The site on the UPF0235 protein G4V39_08120, from Thermodesulfobacteriaceae, mixes nonpolar side chains with acidic and basic ones across helices, strands and loops. A binder has to cover the greasy parts without stranding a charge or a backbone group that would otherwise bond to water. The binder here is a nanobody, numbered sequentially along its chain. All structures and effects on binding described here are computed predictions, not laboratory measurements.

Target sequence: MDPIVSHPQGVILKIHVQPRAKKTEIVGRHGQAVKIRLAAPPVDGRANEALVAYLAKILSRPRTDFSIISGAKGREKKILIRGATIEEVTKAFGV

Starting nanobody: EVQLVESGGGLVQAGGSLRLSCVASGITLENYPNAWYRQPPGNERDWVATILFDRTAYADSVKGRFTVSRDNAKNTLYLQMNSLEPEDTATYYCWDRRHKIWGQGTLVTVSS

Predicted starting complex, target first:
Amino acid sequence: MDPIVSHPQGVILKIHVQPRAKKTEIVGRHGQAVKIRLAAPPVDGRANEALVAYLAKILSRPRTDFSIISGAKGREKKILIRGATIEEVTKAFGV
Amino acid sequence: EVQLVESGGGLVQAGGSLRLSCVASGITLENYPNAWYRQPPGNERDWVATILFDRTAYADSVKGRFTVSRDNAKNTLYLQMNSLEPEDTATYYCWDRRHKIWGQGTLVTVSS
């Protein structure tokens, strides 16, 4: 299954989070998800804030476009990116 | 340690085709987003195409003419370029975002 999925409101991104990294970066695939290392402590609220901040920066979108729709307290998360296209997300992760 | 080496460039007439290769060593391409860029003479490097897992994305100027693909067994990224136009003349580079590594480039010249 693809980690990047169409949604009527935009794109759903499936993410596996690894906290306490030295820097925030996309690592690659982890099962059915994109693995992202986060330079954030393993406190759910801070990790979630860091993840959204990172994604918003690389997509050049306001943080309000991003909603964590599942996994707020876990390592496996789904994020809705409102108004995004699969092409936009694919490009952003390659640049 | 990580190295990307492009090949397959050359001189081709407008309307022609070329296939570029980018061989990676020190990493496994399947695990990382990979991209092609090009630098026309005297200009900045422009994004061309990205492959990430099973997804691809293309610059508007090349959609329908260029196809990016990956051969995991050969650890090689490809760019199939069809219906080439003189404005496609550039040095083409592959890019690995994870390690922030460029290849040395391969020159494509499209003559009218």

Every substitution is in the nanobody, and each candidate is built from and compared with the current lead, initially the starting design.

## Candidate 1: N31D and R55P

N31, in CDR1, only grazes target V27, G28 and R29. R55, in CDR2, lies against target I86 and T90, forms a salt bridge with D2 and hydrogen-bonds to the backbone of I4.

The pair scores far below the lead, and no reliable binding pose emerges. Proline cannot make arginine's bonds and restricts the backbone, but its effect cannot be separated from that of the new aspartate.

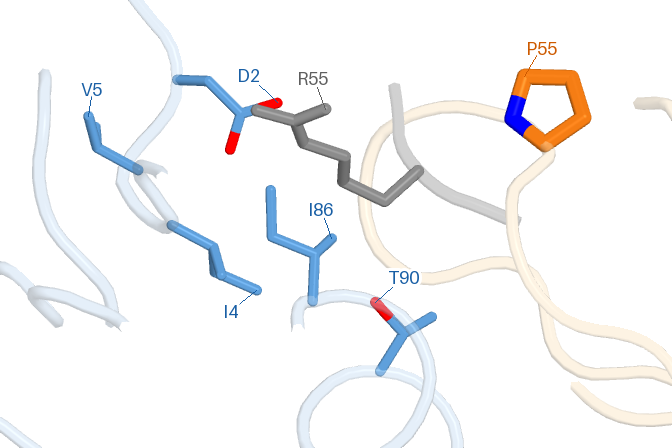
R55P, superimposed on the earlier design's pose, near target D2, I4, I86 and T90, with the old side chain gray, the new one orange and the target's residues blue. Each close-up shows one of several predicted models, with close polar atoms joined by dashes; the text follows the consensus of the predictions, so the two can differ.

## Candidate 2: R55N and R97K

R55 still reaches target D2, I4, I86 and T90. R97, in CDR3, rests on target G94 and V95 and hydrogen-bonds to the V95 backbone.

This candidate scores above the lead and replaces it. N55 trades the salt bridge for a hydrogen bond to target D2 and keeps I86 and T90. K97 retains the backbone bond and touches target F93 and G94. Binder D54 and Y58 gain backbone hydrogen bonds to target D2 and E87, respectively. CDR2 may sit more snugly, though either substitution could be responsible.

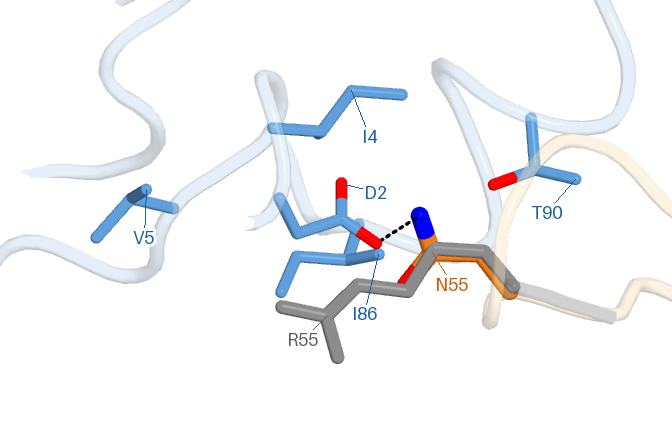
R55N beside target D2, I4, I86 and T90.

## Candidate 3: Y32F and F53L

Y32, in CDR1, now just brushes target V27 and G28. F53, in CDR2, spreads over target P3, I4, G28, R29 and V34.

Together they score far below the lead. F32 meets target V27, but L53 keeps only P3 and R29, and binder D54, N55 and Y58 lose their hydrogen bonds to target D2 and E87. Leucine may be too small to replace the ring, although Y32F could contribute.

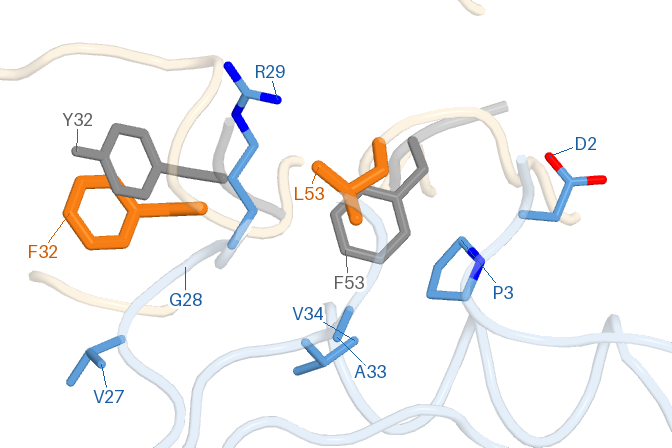
F53L and Y32F with target P3, V27, G28, R29 and V34.

## Candidate 4: R98S

R98, in CDR3, leans on target V27, with its positive charge close to target R37.

Serine scores far above the lead and is carried forward. S98 hydrogen-bonds to the backbone of target V27. It probably helps twice, removing a repulsion and supplying a short polar group that fits against the strand.

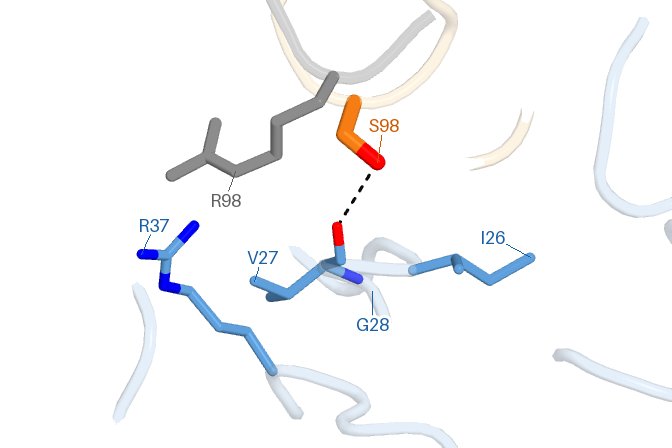
R98S near target I26, V27, G28 and R37.

## Candidate 5: D54E

D54, in CDR2, sits near target D2, another negative charge.

Glutamate scores about level with the lead, which stays. E54 hardly contacts target D2. Lengthening the side chain while keeping its charge seems to matter little here.

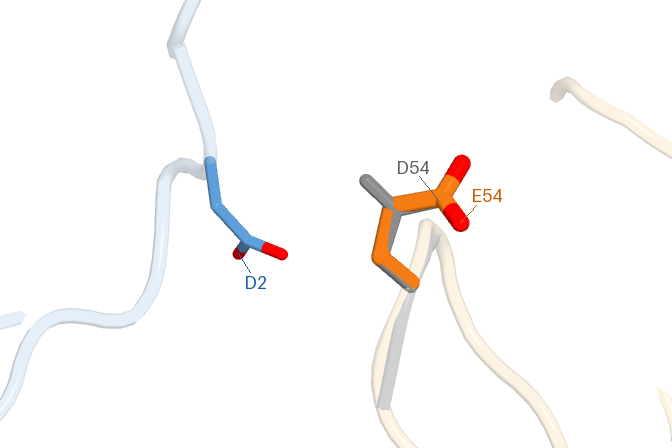
D54E next to target D2.

## Candidate 6: S98I

S98 supplies the hydrogen bond to the backbone of target V27.

With isoleucine, the design scores below the lead. I98 touches target V27 but has no hydroxyl to offer. Nonpolar contact apparently does not repay the lost bond.

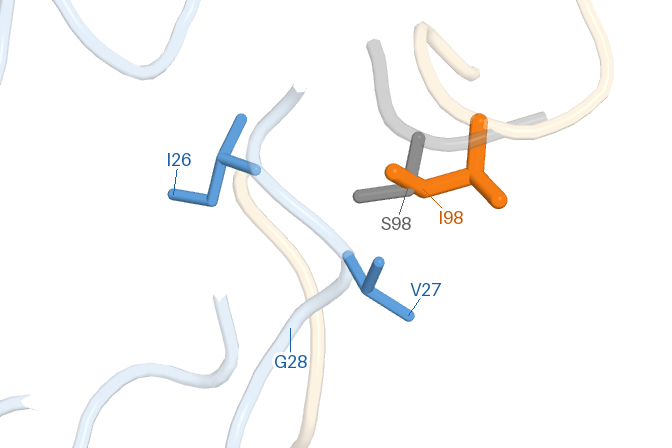
S98I alongside target I26, V27 and G28.

## Candidate 7: N55S

N55 hydrogen-bonds to target D2 and nestles against helix residues I86 and T90.

The candidate scores far below the lead. S55 keeps target D2 and T90 but no longer reaches I86, and binder S98 loses its backbone bond. The bond to D2 is apparently not enough, and the side chain may also need to span the gap to the helix.

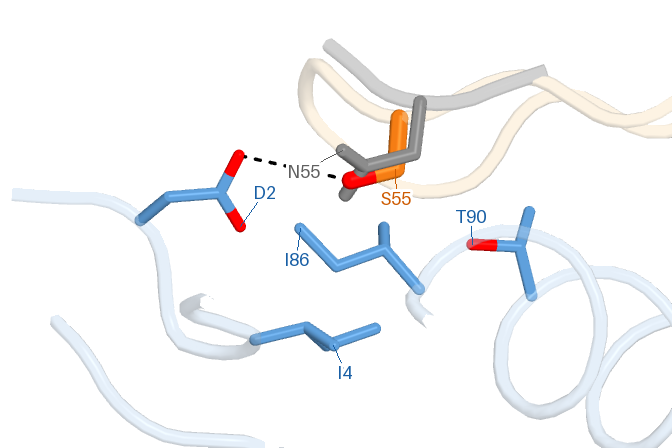
N55S among target D2, I4, I86 and T90.

## Candidate 8: A57Q

A57, in CDR2, tucks against target helix residues E87, T90 and K91.

Glutamine scores far below the lead. Q57 touches the same residues, but target E87 loses both its backbone hydrogen bond with binder Y58 and its salt bridge with framework K63. The longer side chain likely wedges this part of the nanobody away from the helix.

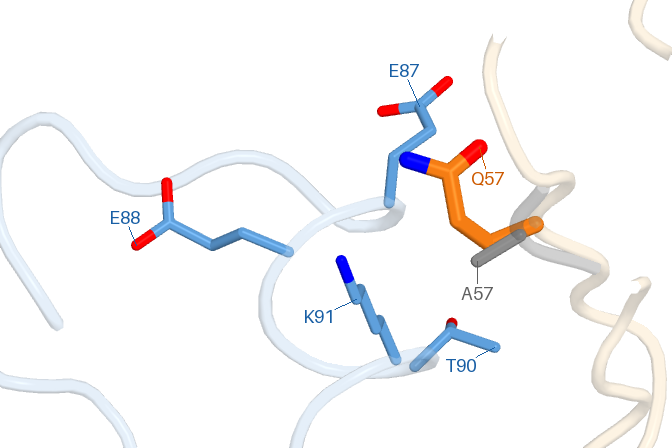
A57Q facing target E87, E88, T90 and K91.

## Candidate 9: A57T

Threonine, shorter than glutamine but branched, replaces the methyl group that meets target E87, T90 and K91.

It too scores far below the lead. T57 keeps those neighbours, yet the same two links to target E87 disappear. This shared loss suggests there is little room beyond alanine.

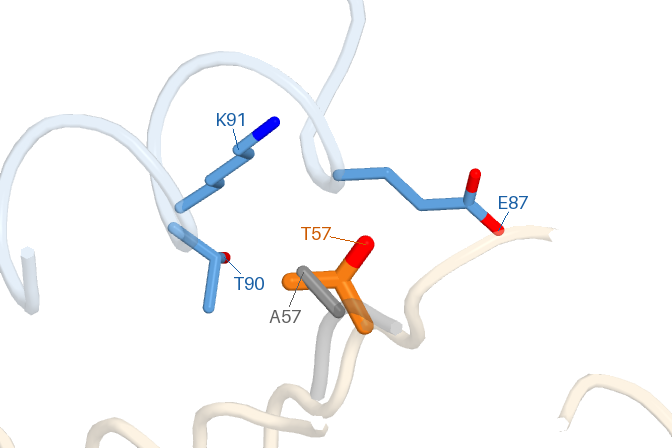
A57T against target E87, T90 and K91.

## Candidate 10: N55R

The original arginine returns in place of N55, which links target D2 to I86 and T90.

The reversion scores far below the lead. R55 recovers the salt bridge to target D2 and the bond to the I4 backbone, but binder Y58 loses its bond to target E87, and binder F53 shifts from target I4 to G28. Arginine's bulk may cost more in fit than its charge earns. Made alone, this substitution supports a role for asparagine in candidate 2.

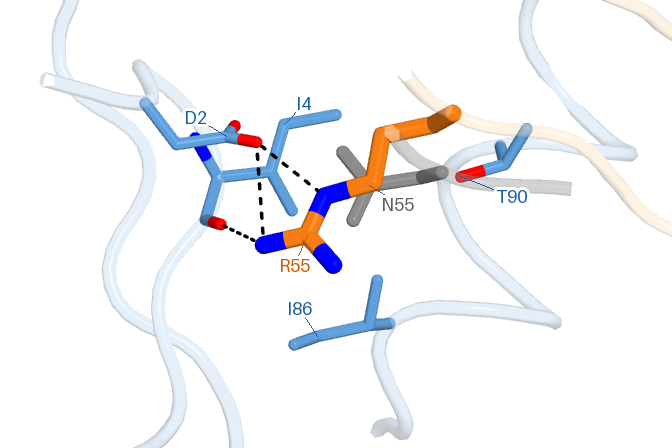
N55R with target D2, I4, I86 and T90.

## Candidate 11: Y32L

In the current lead, Y32 rests against target V27.

Leucine scores above the lead and takes over. L32 keeps that contact, while binder N31 gains target G28 and binder P33 gains target I26. The hydrogen bond from binder S98 moves to the target I26 backbone, and N31 gives up a backbone bond with target R29. The smaller side chain plausibly lets CDR1 settle closer to the strand.

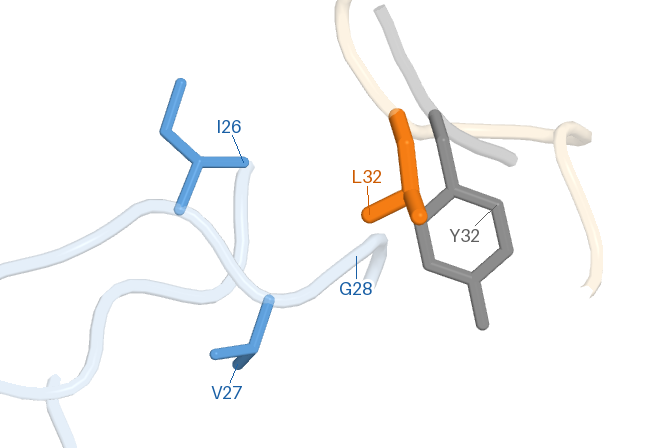
Y32L beside target I26, V27 and G28.

## Candidate 12: N55D

N55 continues to bond to target D2 while touching I86 and T90.

Aspartate scores below the new lead. D55 keeps the helix contacts but loses the hydrogen bond, and binder D54 loses its backbone bond to target D2. The shape is nearly unchanged, so the likely cause is replacing a hydrogen-bond donor with a negative charge beside an acidic residue.

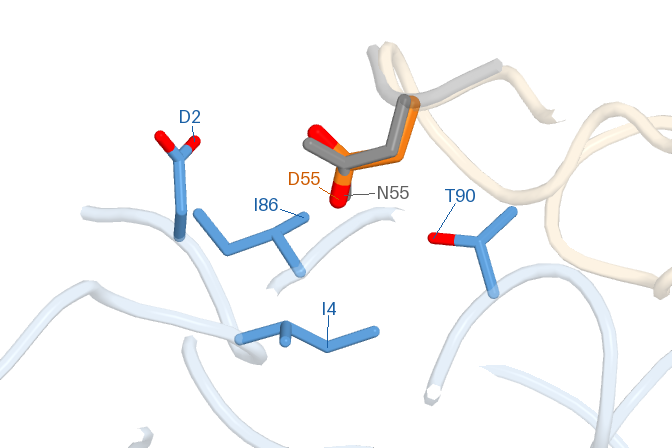
N55D near target D2, I4, I86 and T90.

## Candidate 13: P33V

P33, in CDR1, contacts the hydrophobic target residues I26 and F93.

The result scores far below the lead. V33 keeps only I26, while binder N31 and L32 slip off target G28 and V27. Proline's ring may hold the loop in a shape that valine cannot maintain.

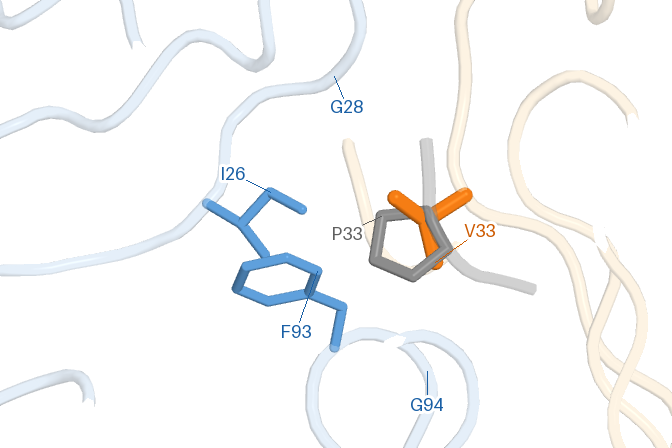
P33V with target I26, G28, F93 and G94.

## Candidate 14: P33F

A large aromatic ring replaces the proline lying against target I26 and F93.

Phenylalanine also scores far below the lead. F33 keeps both partners and adds target G28 and V34, yet binder N31 and L32 lose the same contacts as with valine. More contact at one position does not seem to offset disturbing the loop around it.

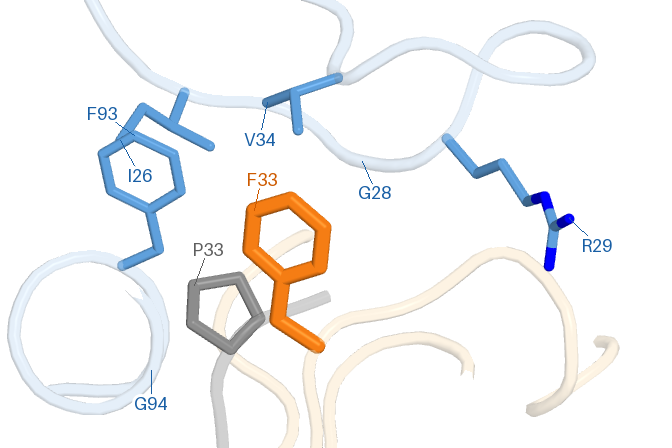
P33F among target I26, G28, R29, V34 and F93.

## Candidate 15: F53M

In this lead, F53 covers target P3, R29 and V34.

With methionine, the candidate scores far below the lead. M53 keeps P3 and R29 but leaves V34 for target Q32 and A33. Binder D54 and N55 lose their bonds to target D2, and N55 moves from target I86 toward I4. Leucine also lost V34 in candidate 3, suggesting that the broad, rigid ring helps position CDR2.

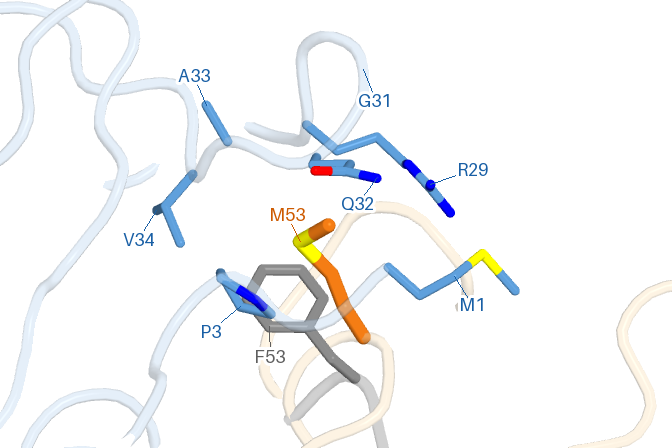
F53M near target P3, R29, Q32, A33 and V34.

## Candidate 16: L52Q and N55R

L52, in CDR2, makes a hydrophobic contact with target F93, and N55 joins target D2, I86 and T90.

This combination scores far below the lead, with no dependable pose predicted. Arginine was already unfavorable in candidate 10. A polar amide may also be a poor partner for target F93, but its effect is not isolated.

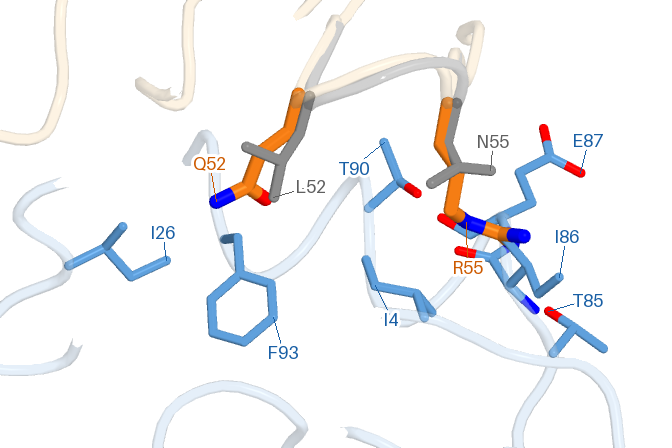
N55R and L52Q, superimposed on the earlier design's pose, near target I4, I26, I86, T90 and F93.

## Candidate 17: L52F and S98I

L52 touches target F93, and S98 hydrogen-bonds to the backbone of target I26.

The pair scores below the lead. F52 adds target G28 and V34, and I98 trades the hydrogen bond for contact with target I26 and V27. Binder N31, L32 and P33 each lose a contact along that strand. S98I was unfavorable alone in an earlier lead, so the effect of L52F remains uncertain.

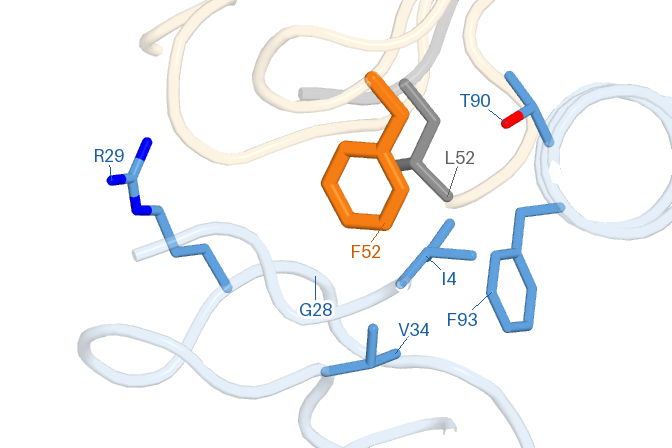
L52F with target I4, G28, V34 and F93.

## What this target wants

The best design overall is candidate 11, carrying Y32L, R55N, R97K and R98S. It scores far above the starting nanobody, and its interface is predicted with confidence.

Final nanobody: EVQLVESGGGLVQAGGSLRLSCVASGITLENLPNAWYRQPPGNERDWVATILFDNTAYADSVKGRFTVSRDNAKNTLYLQMNSLEPEDTATYYCWDKSHKIWGQGTLVTVSS

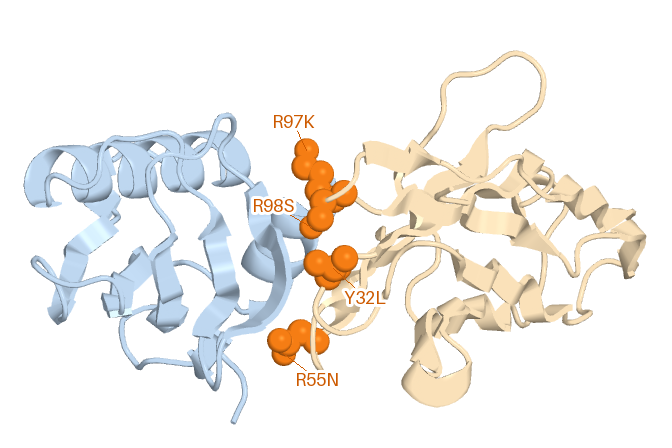
The final complex, with the target pale blue, the nanobody pale orange and the side chains that differ from the start as orange spheres.

In CDR2, the predictions favor phenylalanine at binder position 53, covering target P3, R29 and V34. At 55 they favor asparagine, neutral and just long enough to bond to target D2 while touching I86. At 57 they favor alanine, which leaves room for binder K63 to pair with target E87. Position 54 accepts either acidic residue.

Along the target strand around I26 and V27, they favor leucine over tyrosine at binder position 32, proline at 33 and a small hydrogen-bonding serine at 98. Binder W47, L52 and K97 cover the target's C-terminal stretch, though none is varied alone.

The predictions argue against a positive charge near target R37, an acid at binder position 55, extra bulk at 55 or 57, and giving up the rings at 33 and 53. Across this site, an added contact or salt bridge tends not to pay when it disturbs the fit of neighbouring residues.